Engineer: The target is an outer membrane protein beta-barrel domain-containing protein from Aliivibrio.

Its sequence: MNKSAFRLATLLIGLLSTPTYANDIGHLYFGAELSINNETKLNGFLVPLSEVSDIGYNAHLGFLFHTHELVHLGIEAEYRQLGQSNHSNVMIYKGSATFINIKPKFVNSNTQLYSAVLLGIGKVDSHFQTYDATMNYRSTGYQYGIEVGYDFKSGISSFLGYKALKIDEKIIELTSAGPYAGMSYSF

The starting minibinder: SDDDDEIDELLQLILIALMILLVQLYRAKEATGGKDPVIVASFYAVRRAIAAYSDELDRREAAK

Where does it sit?

Analyst: Its first helix lies across target strands and loops, covering a largely hydrophobic patch that includes L42, F45, L49, V90, F128, M135, Y137 and I172. From the second helix, binder R47 forms a salt bridge with target D132. None of these binders has been made or assayed, so all structures and outcomes are computed.

Engineer: The first candidate is Q24->D. Binder Q24 rests against target L46 and hydrogen-bonds to the backbone of V47. What happens?

Analyst: Predicted affinity rises, making this the best design so far. D24 keeps the backbone bond and rests against V47 instead of L46. A shorter side chain may fit this loop more easily.

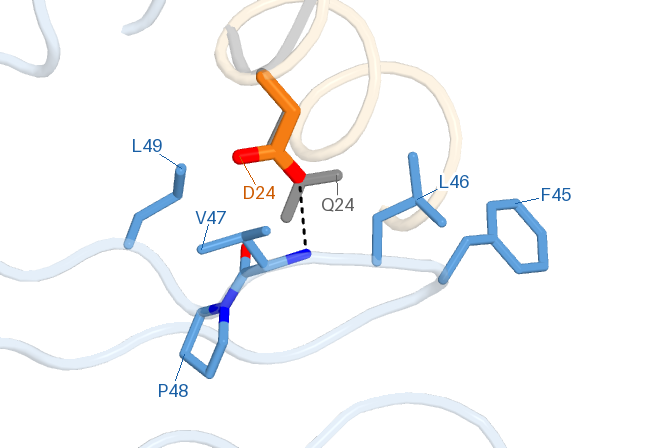
Q24->D beside target F45, L46, V47, P48 and L49, with the old side chain gray, the new one orange and target residues blue. The close-ups each come from a single predicted structure, whose polar contacts are dashed; the description keeps to bonds found in a majority of the models.

Engineer: What about I20->Q with R27->Y? I20 nestles against target L42, G44 and L49, while R27 forms a salt bridge with E51 and a hydrogen bond with S88.

Analyst: Predicted affinity falls sharply, and the pair is dropped. The binder has no reliable modelled placement. Putting an amide in a greasy patch or removing the salt bridge could each be responsible.

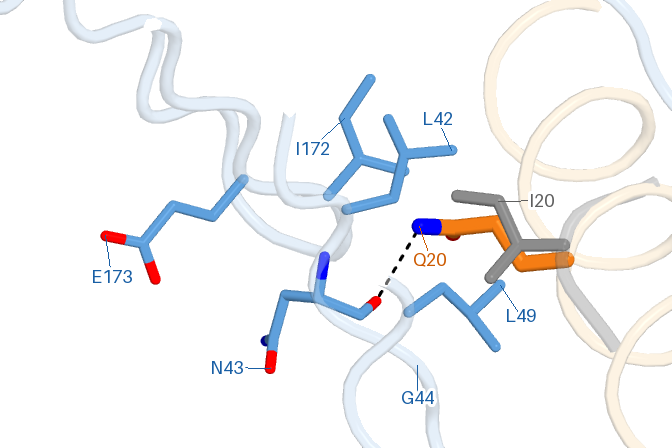
I20->Q with target L42, G44, L49 and I172.

Engineer: And D24->T, replacing the aspartate bonded to target V47's backbone?

Analyst: Predicted affinity holds about level, so D24 stays. Threonine only grazes target L46, V47 and L49, while binder I20 and V23 gain contact with M91. The backbone bond seems dispensable.

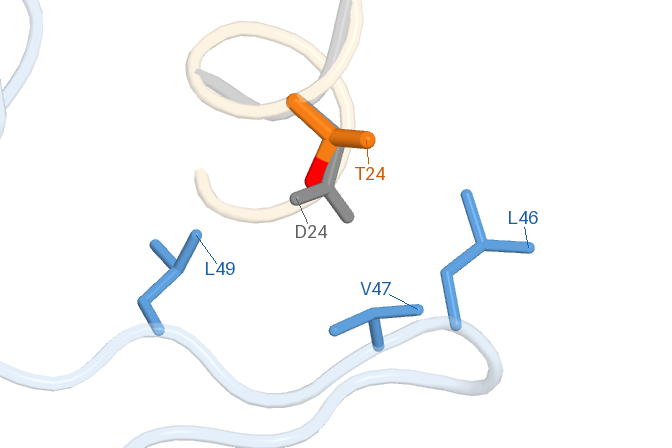
D24->T near target L46, V47 and L49.

Engineer: Take L18->K with I20->L. L18 touches target F45, and I20 touches L42, G44 and L49.

Analyst: There is little change in predicted affinity, and neither is kept. K18 makes no lasting target contact, while L20 meets L42, L49 and M91. Leucine probably preserves the hydrophobic fit, and position 18 appears forgiving.

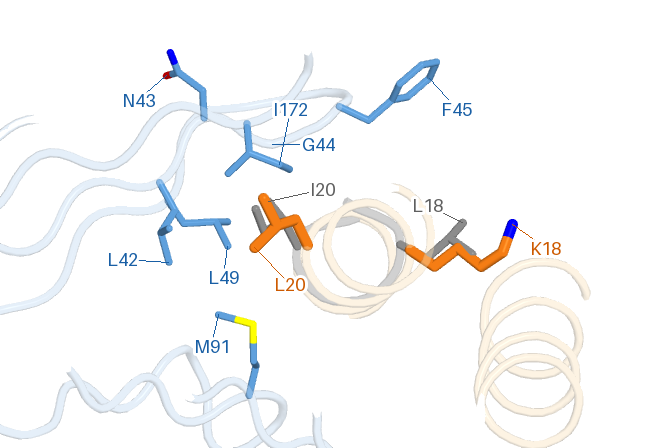
I20->L and L18->K with target L42, F45, L49 and M91.

Engineer: How does D24->L fare, in place of the aspartate against target V47?

Analyst: It leaves predicted affinity about the same and is set aside. L24 lies against target F45, V47 and L49 without the hydrogen bond. Since aspartate, threonine and leucine perform alike, negative charge is unlikely to explain the gain over glutamine.

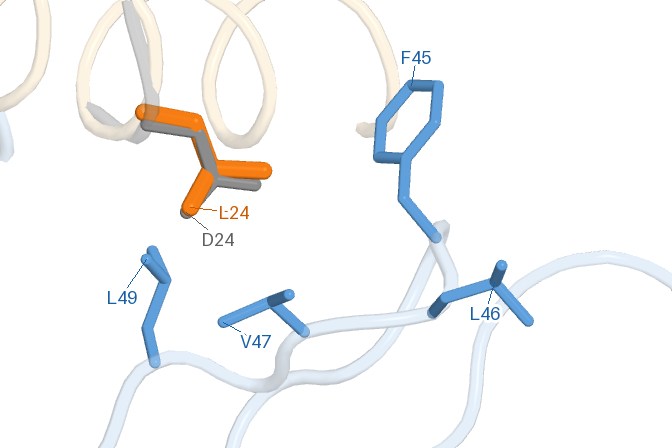
D24->L beside target F45, L46, V47 and L49.

Engineer: On the binder's second helix, S54 just brushes target A133. What does S54->A do?

Analyst: Predicted affinity is essentially unchanged, so serine remains. Alanine brushes A133 too, suggesting that the hydroxyl contributes little at this edge.

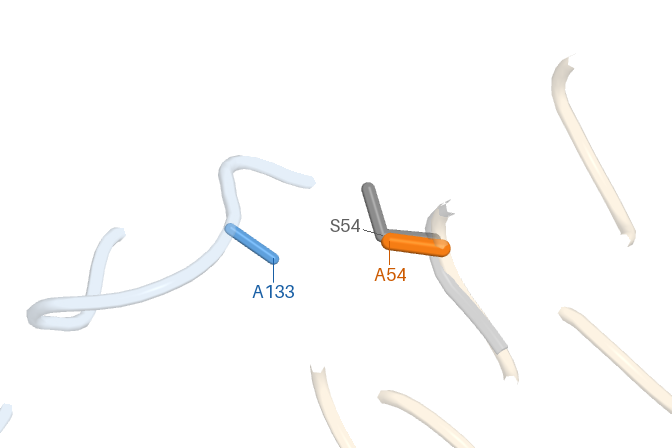
S54->A near target A133.

Engineer: Q12 lies against target M135 and Y137. What about Q12->K?

Analyst: Predicted affinity hardly moves, and Q12 is retained. Lysine touches the same residues, probably because its methylene groups can stand in for glutamine's.

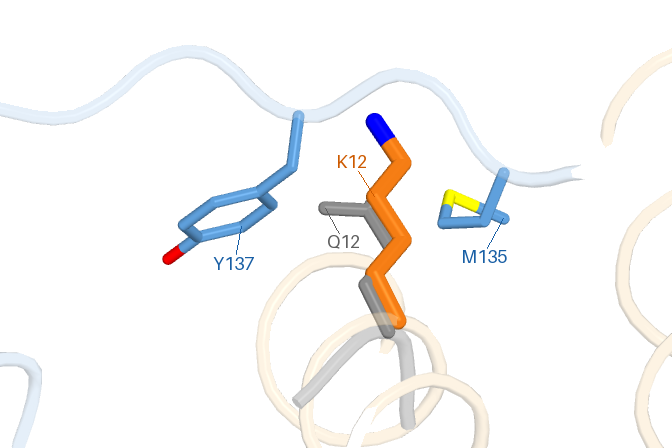
Q12->K with target M135 and Y137.

Engineer: Consider L13->Q with K29->M. L13 contacts target Y137, E169, I171 and I172, while K29 has no consistent partner on the target.

Analyst: Predicted affinity rises, and both mutations enter the best design so far. Q13 keeps those neighbours and adds hydrogen bonds to Y137, E169 and the backbone of I171. M29 also stays clear of the target. An amide satisfying polar groups that leucine cannot is a plausible explanation, but neither mutation appears alone, so the credit stays with the pair.

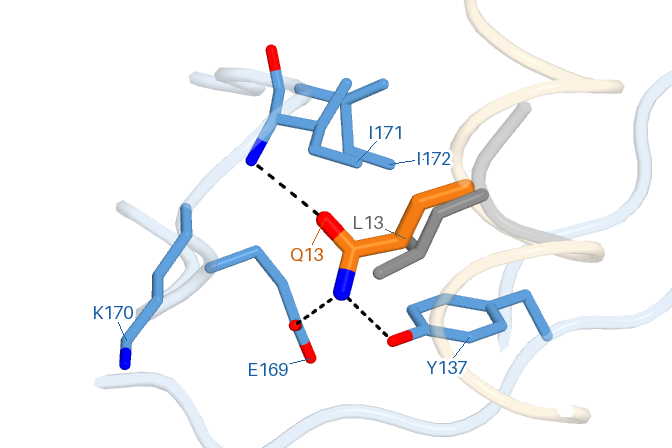
L13->Q among target Y137, E169, K170, I171 and I172.

Engineer: What of L10->D, where the leucine only skims target I171?

Analyst: The candidate shows no real shift in predicted affinity and is not adopted. Aspartate skims I171 as well, so this position is probably too peripheral for its chemistry to matter much.

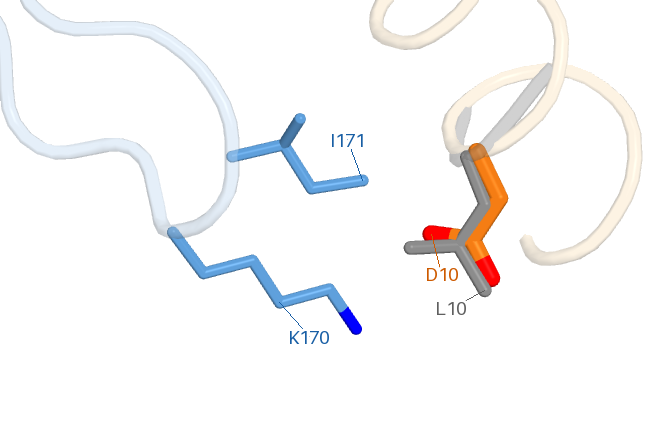
L10->D near target K170 and I171.

Engineer: Y26 leans on target S88 and V90. How does Y26->E come out?

Analyst: Predicted affinity falls, so tyrosine stays. E26 touches V90 but not S88, and binder L21 and L22 lose contact with F45 and V90 respectively. The broad ring likely covers this surface better than a charged chain does.

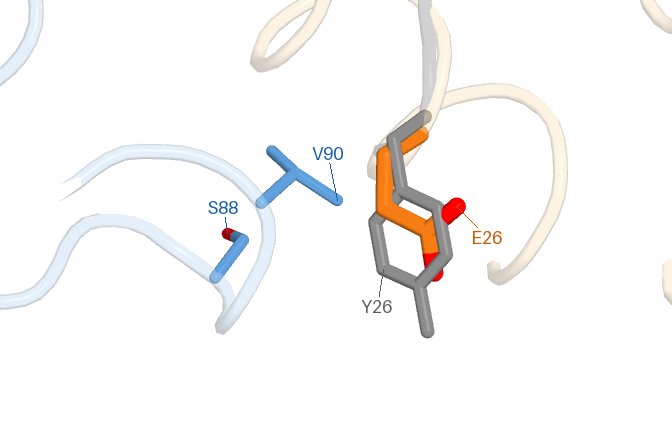
Y26->E beside target S88 and V90.

Engineer: And E9->D? E9 touches and hydrogen-bonds to target Y137, close to the likewise negative E169.

Analyst: Here predicted affinity rises, and D9 joins the best design so far. It keeps the same interactions with Y137 and is still near E169, so the contacts don't explain the gain. A shorter chain may lose less freedom on binding.

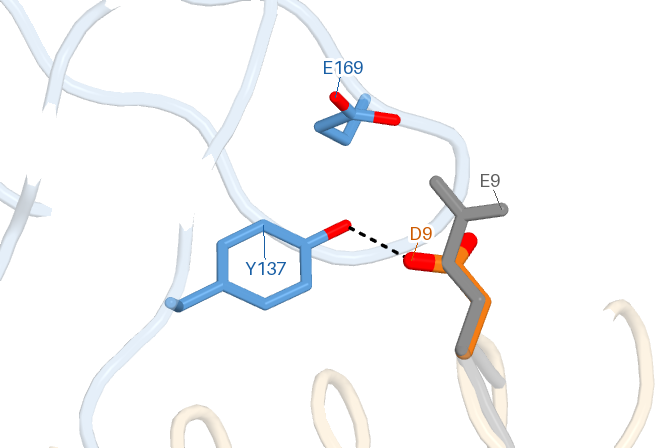
E9->D with target Y137 and E169.

Engineer: What happens with L21->M and Y26->K? L21 rests against target F45 and L46, and Y26 against S88 and V90.

Analyst: Together they make predicted affinity fall, and both are discarded. M21 keeps leucine's partners, while K26 retains only V90. Losing the ring is the likelier cause, given the glutamate result, though methionine may contribute.

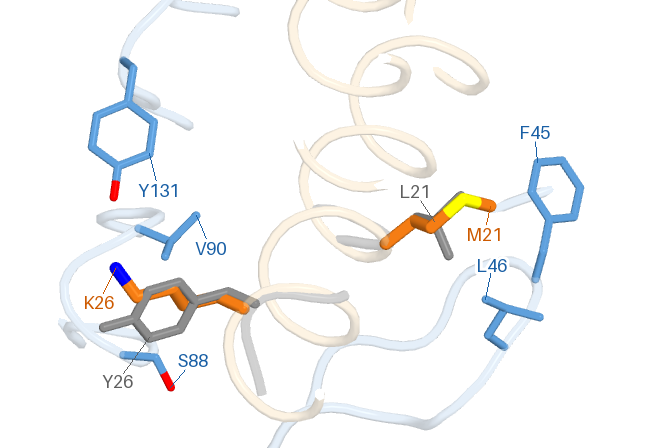
Y26->K and L21->M with target F45, L46, S88 and V90.

Engineer: And Y26->D alone, at that spot on target S88 and V90?

Analyst: The fall in predicted affinity is large, so Y26 remains. D26 hydrogen-bonds to S88 and touches V90, but farther along the helix, binder Q13 loses contact with target E169 and I172. The new bond apparently cannot replace the ring's coverage.

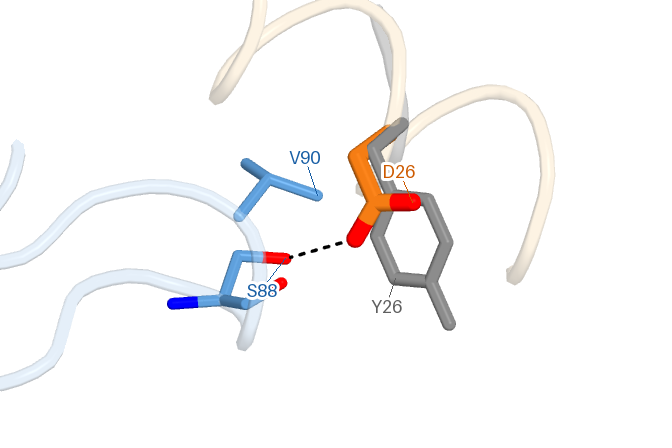
Y26->D beside target S88 and V90.

Engineer: Take V23->S with Y26->K. V23 sits among target L49, H87 and V90, next to Y26 on S88 and V90.

Analyst: Predicted affinity falls steeply, and the pair is rejected. S23 forms hydrogen bonds with H87's backbone and, through its own backbone, with S88, but loses V90. K26 touches both S88 and V90. The fall exceeds that of the earlier K26 candidate, hinting that valine's hydrophobic bulk matters, though neither change is isolated.

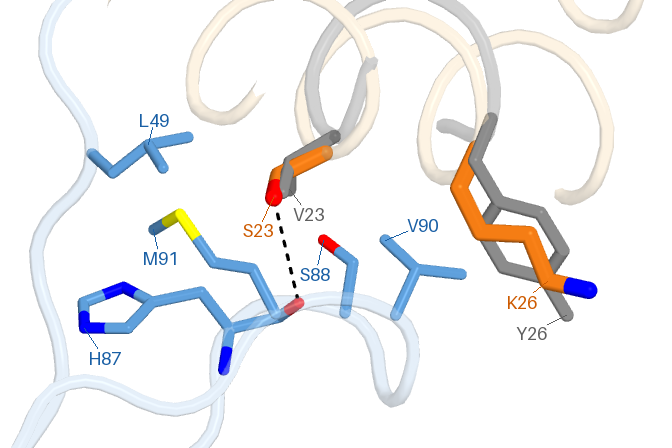
V23->S and Y26->K with target L49, H87, S88 and V90.

Engineer: How about I20->W with I50->L? Binder I20 now contacts target L42, L49 and M91, and binder I50 lightly touches T130, D132 and A133.

Analyst: This candidate's predicted affinity falls a long way, and it goes no further. W20 keeps isoleucine's partners and also reaches N43, G44, F128, I172 and E173, while L50 stays marginal. Binder L18 loses F45, M19 loses M135, and D24 loses its bond to V47. Tryptophan may be too bulky to let the helix settle, though L50 can't be excluded.

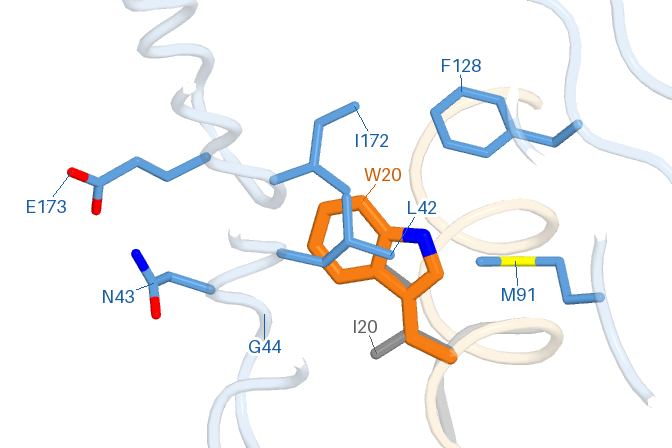
I20->W among target L42, N43, G44, M91, F128, I172 and E173.

Engineer: What about V23->Q with Y26->R? The valine meets target L49, H87 and V90, and the tyrosine meets S88 and V90.

Analyst: Predicted affinity falls heavily, so neither is carried forward. The modelled complex is too uncertain to read contacts from. Long polar chains at both positions plausibly disrupt the packing around V90.

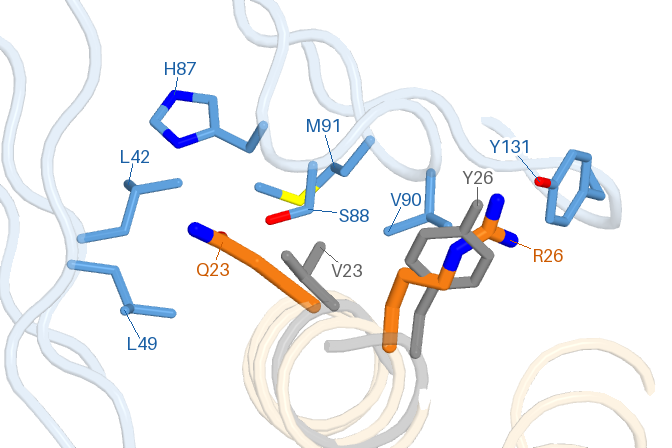
V23->Q and Y26->R with target L49, H87, S88 and V90.

Engineer: Which design is best overall?

Analyst: The one carrying E9->D, L13->Q, Q24->D and K29->M. Its predicted affinity is far above the start's, and its interface is modelled with confidence.

Its sequence: SDDDDEIDDLLQQILIALMILLVDLYRAMEATGGKDPVIVASFYAVRRAIAAYSDELDRREAAK

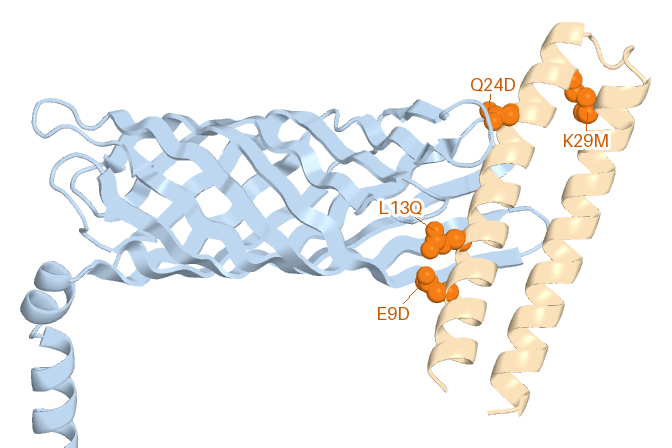
The final complex, with the target pale blue, the binder pale orange and side chains that differ from the start as orange spheres.

Engineer: So what does this target want from a binder?

Analyst: The predictions favor a helix with a hydrophobic middle and polar contacts on either side. Binder I16 and M19 cover target F128 and M135, and L21 meets F45 and L46, though none is varied alone. Position 20 suits a medium aliphatic side chain, isoleucine or leucine, against target L42, L49 and M91. Valine at 23 and tyrosine at 26 cover the area around target V90, with the clearest evidence for tyrosine.

Near target Y137, the predictions favor aspartate over glutamate at binder position 9, and a hydrogen-bonding glutamine at 13, at least alongside M29. Position 24 accepts aspartate, threonine or leucine. Binder R27 and R47 retain salt bridges to target E51 and D132, although their individual worth is unresolved. Positions 10, 12 and 54 tolerate the mutations tried.

The main thing to avoid is a charged replacement for Y26. On the evidence of paired mutations, polar residues at 23 and glutamine or tryptophan at 20 also look unfavorable. Extra contacts or hydrogen bonds do not ensure higher predicted affinity when the surrounding packing suffers.